A helical minibinder against a DUF6879 protein

The starting design is a 94-residue minibinder that lays its second and third helices against a DUF6879 domain-containing protein from Pseudonocardia halophobica. All structures and binding outcomes here are computer predictions, not measurements.

Target: MMGCSSSGFVESAQLVGVSALEGWLAEHCSSRLFLCTTRSDEVVLRAAASRGVPLDHLRIGGERPTTPLATSTRVRTRSVSKTRACAELGGLHEDFLLLDDAQALRLAYDDHDRLVVGFVEPEDAVNRYRLIRDVLWVAAGQADRHFLRSSSTS

Starting binder: SKVADELEELFKDLDPNDPDVKRAMRLVRKLRQFFKDHKNAIAIRERRLKKAGGKERAKIKRLLNLLRTDGPRKAEEYRLAILALYRRVLAKQQ

Predicted starting complex, target first:
């Protein structure tokens, strides 16, 4: 797979360009999407939402996007602080899409928070992304409930 | 960390205003923070594992496996990126 196992051998990895992202998702995703972002990236969110399947969006390290797309009824959004994500995963969180719980696209950004390319992850890496999703999605939900209870009792 | 300190030392006599040097110093700071976060996450999981049973124990073991196997890989990515910037700065001087 691109990058990790073949550092310098990017040719063996499948890439998805920014302009091809919507089409690729239409072709490869059939039932549901999970999007994990550390960036304020409406391009990826718009492309994911345009697929028209249920979308769970986890935002790390910022306010939830307030655009109409991010608040649609087909999109569930949770936020977790960067501090909490680091405590849970020791800095191993990444930007990614998980399609149908079975295929992962790792998202690469430049220094200006613009999406550069997606890397199609090999099948044997998908379990790592499922675990990351499971850990952070739960943590984001727990943080919301804990915060609300603390505010109520003060 | 010792690794981050050694990497930073490579740049001590280079032009601090060089954009590549500035970027490398940002990466060194990120690497230091990564080591701190990684160590803490492992420690938290190890403490919880001592008290966990059943399905909670299995979940913690999977998380510890992820932290232990992927942590060194991410640290090496930082190291290689910093070294690439160092070589780029040296090439500009010669």
């Amino acid at each position: 797979m691109m990058g990790c196992s073949s550092s310098g051998f990017v040719e063996s990895a499948q890439l998805v360009g920014v302009s091809a992202l919507e089409g690729w998702l239409a072709e490869h995703c059939s039932s549901r999407l999970f999007l994990c972002t550390t960036r304020s990236d409406e391009v990826v969110l718009r492309a994911a939402a345009s697929r028209g399947v249920p979308l769970d969006h986890l935002r790390i390290g910022g306010e939830r996007p307030t655009t109409p797309l991010a608040t649609s009824t087909r999109v569930r959004t949770r936020s977790v602080s960067k501090t909490r994500a680091c405590a849970e995963l020791g800095g191993l969180h990444e930007d990614f899409l998980l399609l149908d719980d079975a295929q992962a696209l790792r998202l690469a950004y430049d220094d200006h928070d613009r999406l550069v390319v997606g890397f199609v992850e090999p099948e044997d890496a998908v379990n790592r992304y499922r675990l990351i999703r499971d850990v952070l999605w739960v943590a984001a939900g727990q943080a919301d409930r804990h915060f609300l209870r603390s505010s109520s009792t003060s | 960390s010792k690794v981050a300190d050694e990497l930073e030392e490579l740049f001590k006599d280079l032009d601090p205003n060089d954009p590549d040097v500035k970027r490398a110093m940002r990466l060194v700071r990120k690497l230091r923070q990564f080591f701190k976060d990684h160590k803490n996450a492992i420690a938290i999981r190890e403490r919880r594992l001592k008290k966990a049973g059943g399905k909670e124990r299995a979940k913690i073991k999977r998380l510890l496996n992820l932290l232990r196997t992927d942590g060194p890989r991410k640290a090496e990515e930082y190291r290689l990126a910093i070294l690439a910037l160092y070589r780029r700065v040296l090439a500009k001087q010669q």

The site comprises a target helix ending in E88 and L89, the loop from G90 to L92, and another helix presenting R128, L131 and V135. From binder helix 2, F34 and D37 rest against the loop, while R23 and R45 form salt bridges with target D111 and E88. From helix 3, L63, L66 and L67 cover the target's hydrophobic side chains, D70 pairs with target R128, and K74 reaches the loop. Each round is built on and compared with the reference, meaning the best design so far. Substitutions always refer to the binder.

Round 1. Introducing R62F and K74R sharply decreases predicted affinity. In the reference, R62 only grazes target L131, while K74 lies against target L92 and hydrogen-bonds to the backbone of G91. The bulkier head of arginine might fit that loop poorly, but the variant has no reliable docked arrangement, so neither substitution can be singled out. The starting design remains the reference.

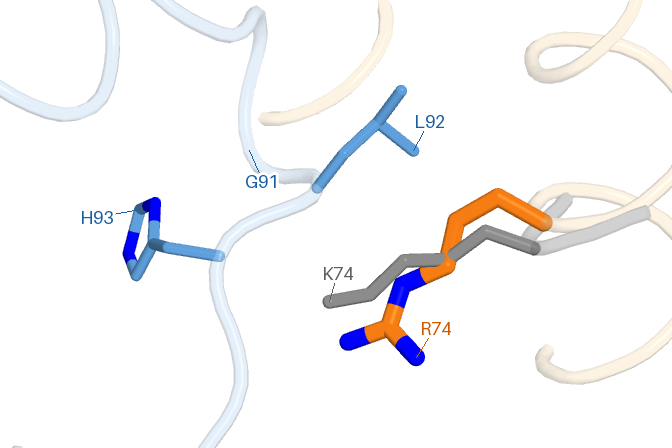
K74R near target G91, L92 and H93, with the variant laid onto the earlier pose, the old side chain in gray, the new in orange and target residues in blue. Each close-up shows one of several predicted models, with close polar atoms joined by dashes; the discussion ignores those that don't recur across predictions.

Round 2. L66F, in helix 3, makes the binder a stronger predicted partner for the target. Leucine contacts target R128 and L131; phenylalanine keeps both and adds L92 and I132. The larger ring spans the target's loop and adjacent helix, probably burying hydrophobic surface that leucine leaves uncovered. F66 is carried forward.

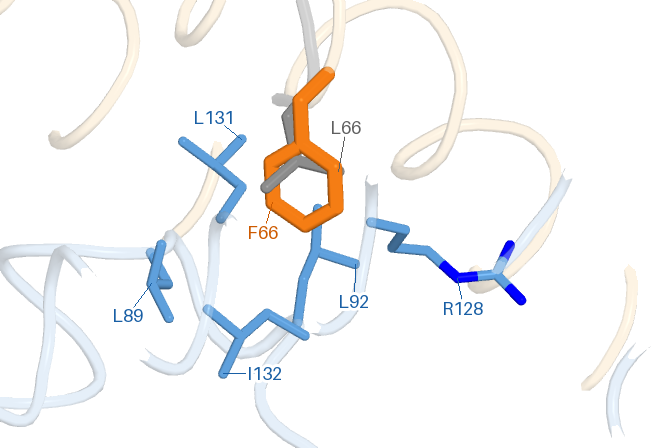
L66F with target L89, L92, R128, L131 and I132.

Round 3. The binder bearing I44L, R45W and Y78F outperforms the reference in the prediction. W45 gives up arginine's salt bridge to target E88 but keeps the hydrogen bond to its backbone, which an indole NH can also donate. Binder R48, a turn further along helix 2, takes over the salt bridge, despite coming close to target R84. L44 only brushes target A87 and E88, and position 78 makes no lasting contact before or after. The handover at E88 may help, though the credit cannot be divided. All three substitutions enter the reference.

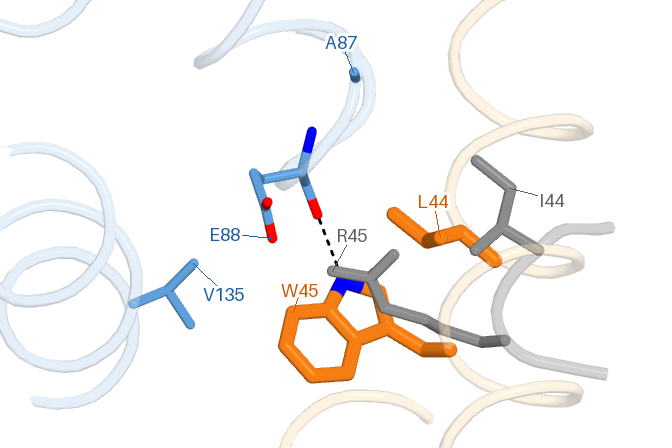
R45W and I44L with target A87, E88 and V135.

Round 4. For R62D, F66M and L67A together, predicted binding moves downward. M66 no longer reaches target I132, and A67 loses leucine's contact with target L89. D62 sets a carboxylate against target L131, an unlikely partner for a charge. Binder W45 and R48 also release target E88, although R23 pairs with target D111. Thinner hydrophobic packing is a plausible cause, and the variant is dropped.

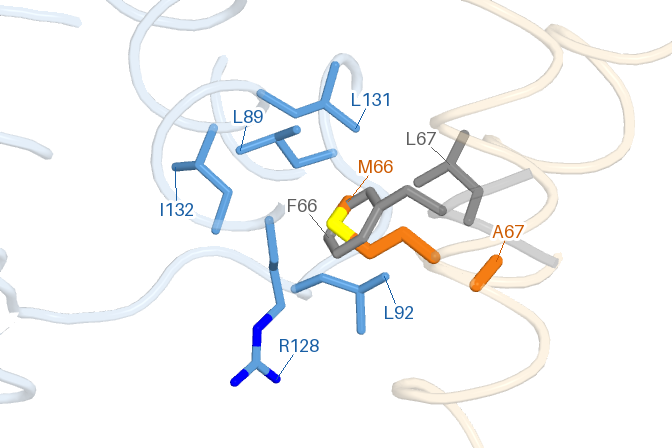
F66M and L67A with target L89, L92, R128, L131 and I132.

Round 5. Consider H38T, in helix 2: relative to the reference, computed affinity is lowered. Histidine lightly touches target G90 and L92, and threonine just as lightly touches G90 and G91. Elsewhere, binder F34 gains target G91 and K74 gains a salt bridge to target E94, so the contacts do not explain the decline. H38 stays.

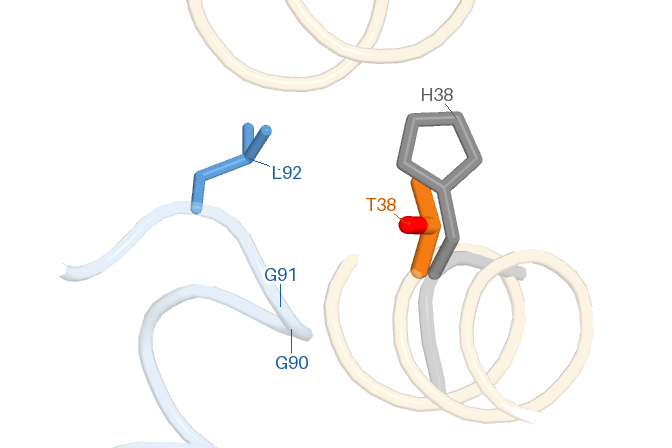
H38T with target G90, G91 and L92.

Round 6. With F34G and R73Y in place, the target is predicted to be engaged far worse than by the reference. Glycine removes the ring that rests on target L92, and is also a poor helix former. Y73 ends a like-charge approach to target R128 but finds no stable contact of its own. The binder shifts on the target, perhaps because it has lost the support of F34, though that change is not tested alone. Neither substitution is kept.

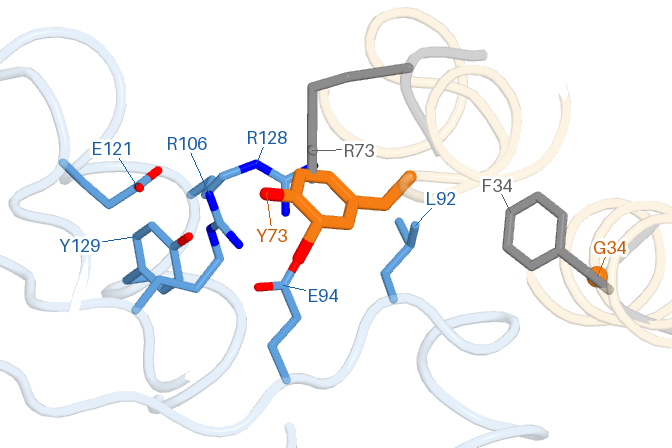
R73Y and F34G, with the old binder laid onto the new pose, near target L92, E94, R106, E121, R128 and Y129.

Round 7. Introducing R62A and L63V increases predicted affinity. Position 62 stays at the fringe of target L131, while position 63 moves from target V135 to L131. More happens elsewhere: binder A41 and F66 both gain target L89, and the bridge from R23 to target D111, present at the start, is back. Shortening these neighbouring side chains may let the helices settle more snugly. The pair is carried forward.

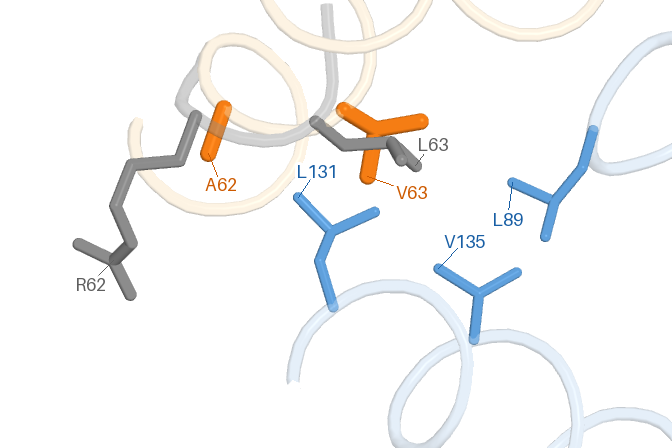
L63V and R62A with target L89, L131 and V135.

Round 8. L44A with F66A is expected to make the binder much less potent than the reference. By now L44 lies against target E88, and alanine gives that up. F66 touches target L89, L92, R128, L131 and I132, of which alanine retains only L131. The pose moves, and binder V63 loses its contact with L131. A hollow at the centre of the interface would fit round 2, although L44A may contribute. The reference stands.

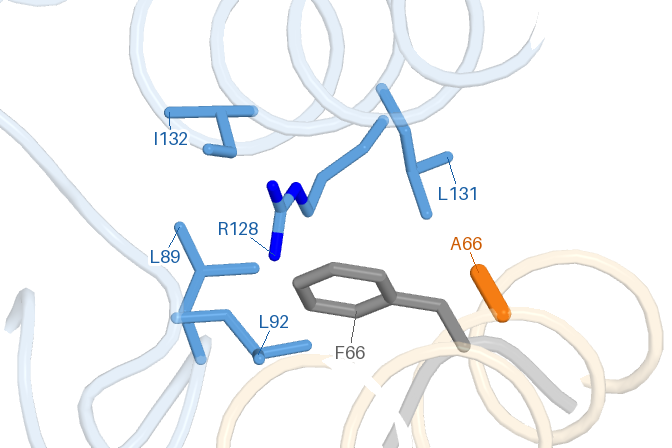
F66A with target L89, L92, R128, L131 and I132.

Round 9. The binder carrying R23Y, L67F and D70T falls far short of the reference in modelled binding. Y23 and T70 give up the salt bridges to target D111 and R128. F67 adds target L92 to its contact with L89, but binder A41 and F66 both lose L89. The new ring may crowd its neighbours, an effect that cannot be separated here from the lost charges. The variant is set aside.

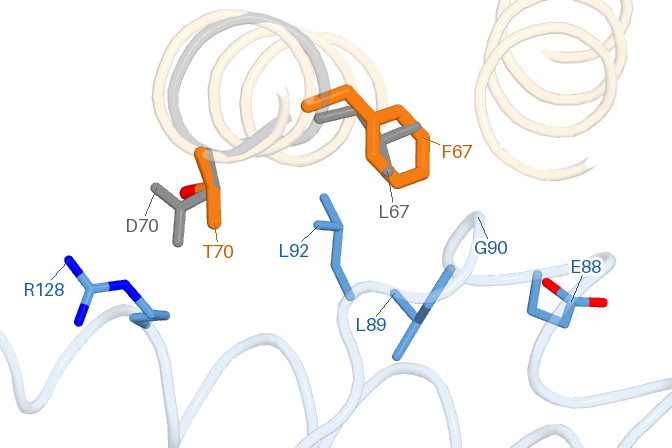
L67F and D70T with target E88, L89, G90, L92 and R128.

Round 10. For A41V and L44I, the predicted change in binding is steeply downward. Valine extends alanine's contact with target L89 to E88 and G90, while I44 leaves E88 and only skims target A87. Binder D70 also comes off target L92. Both new residues branch at the beta carbon, which may be awkward where helix 2 passes so near the target. A41 and L44 are retained.

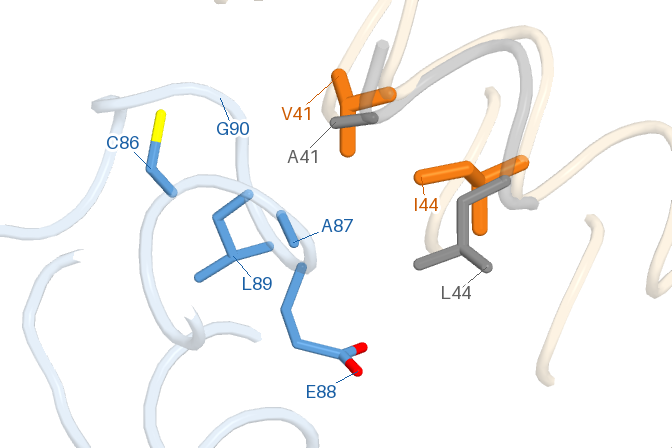
A41V and L44I with target C86, A87, E88, L89 and G90.

Round 11. Take R48Q on its own: predicted affinity is lower than that of the reference. Glutamine makes no persistent contact, so both the salt bridge to target E88 and the like-charge approach to target R84 disappear. Binder A41 slips off target L89 as well. The attraction to E88 apparently outweighs any repulsion from R84, and R48 stays.

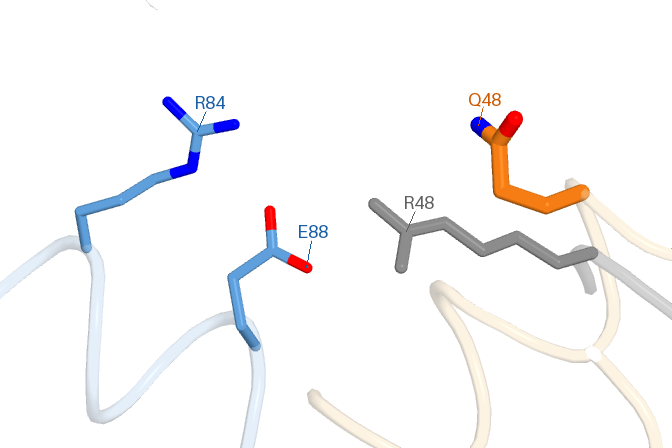
R48Q with target R84 and E88.

Round 12. With R23F, W45R and V63A in place, modelled engagement of the target is much poorer. In the reference, R23 pairs with target D111, V63 contacts target L131, and W45 lies on target V135 while hydrogen-bonding to the E88 backbone. The variant cannot be placed with confidence, so its contacts are unknown. The starting design docks with arginine at 45, which suggests that the combination or its context matters. Nothing is carried forward.

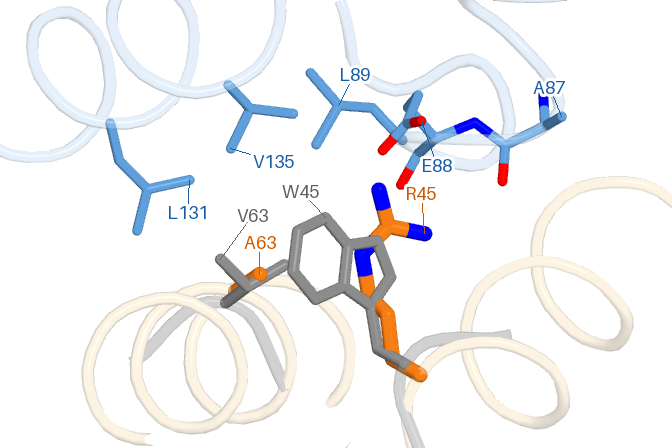
W45R and V63A, with the variant laid onto the earlier pose, near target A87, E88, L89, L131 and V135.

Round 13. Introducing D70G leaves predicted affinity essentially unchanged. Glycine loses the salt bridge to target R128 and most of the contact with target L92, and binder A41 again leaves L89. That bridge seems to contribute little overall, perhaps because pairing charges barely repays the cost of stripping their water. This makes it an unlikely sole explanation for round 9. The reference keeps D70.

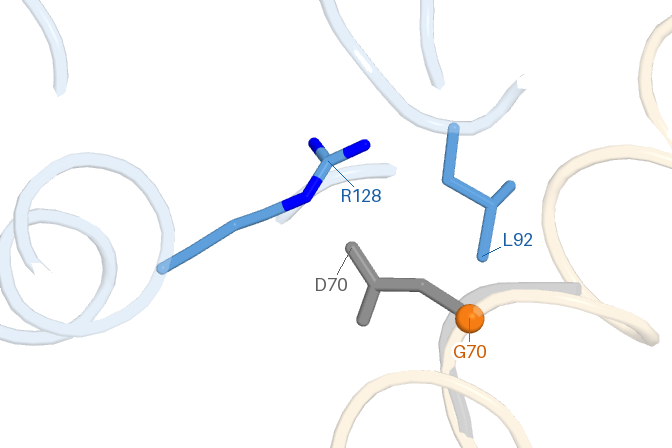
D70G with target L92 and R128.

Round 14. Together, L44F, W45V and R48Y are predicted to make the binder far less potent. All three original residues engage target E88, through packing, a backbone hydrogen bond and a salt bridge respectively. Valine has no side-chain donor and tyrosine no positive charge, so that grip is probably disrupted, but there is no dependable pose in which to check. The reference is unchanged.

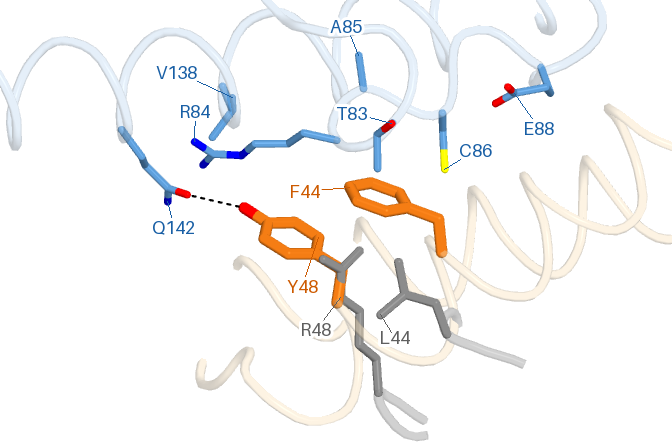
L44F and R48Y with target T83, R84, A85, C86, E88, V138 and Q142.

Round 15. The binder bearing R23M, D70E and K74I is predicted to underperform the reference. M23 loses target D111. E70 preserves the bridge to target R128 but leaves L92, while I74 rests on L92 as lysine does. Since position 70 tolerates glycine, suspicion falls more on the other two, though the longer glutamate could carry its own cost. The variant is not kept.

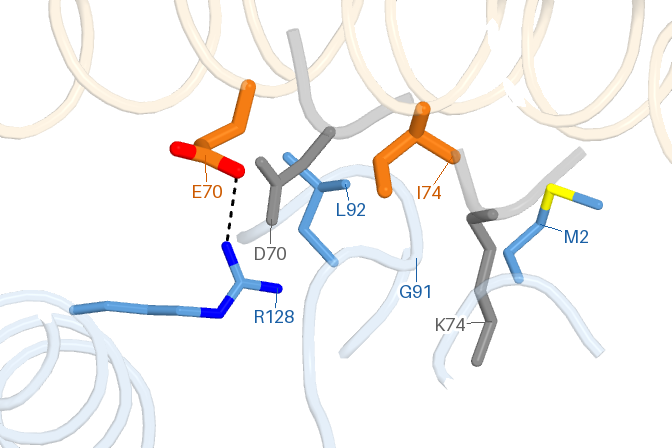
D70E and K74I with target M2, G91, L92 and R128.

The best design overall comes from round 7 and carries I44L, R45W, R62A, L63V, L66F and Y78F. Its interface is modelled with confidence, and its predicted binding is far better than that of the start.

Final binder: SKVADELEELFKDLDPNDPDVKRAMRLVRKLRQFFKDHKNAIALWERRLKKAGGKERAKIKAVLNFLRTDGPRKAEEFRLAILALYRRVLAKQQ

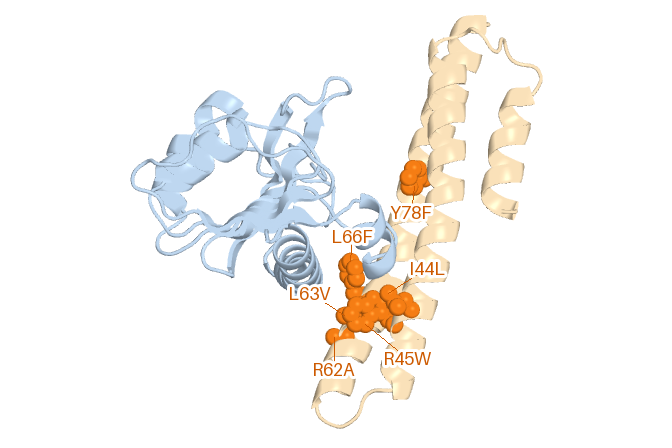
The final complex, with the target in pale blue, the binder in pale orange and side chains that differ from the start as orange spheres.

What the predictions favor against this target is, first, a large hydrophobic side chain at binder position 66, with phenylalanine the best tried, reaching target L89, L92, L131 and I132. Around it they favor modest residues, A41, A62, V63 and L67, with F34 covering target L92. At target E88 they favor a positive charge at 48, supported by L44 and by W45, which offers both a hydrogen bond and a hydrophobic face. Most of these preferences come from combined substitutions; only F66, R48 and the unexplained preference for H38 over threonine are established singly. R23, facing target D111, and K74 are prudent to keep, although neither is tested alone, whereas the salt bridge from D70 appears dispensable. The predictions argue against shrinking the rings at 34 and 66, adding bulk at 41 or 67, and neutralizing 48. They also caution against simply adding contacts, since V41 and F67 each touch more of the target in designs that fare much worse.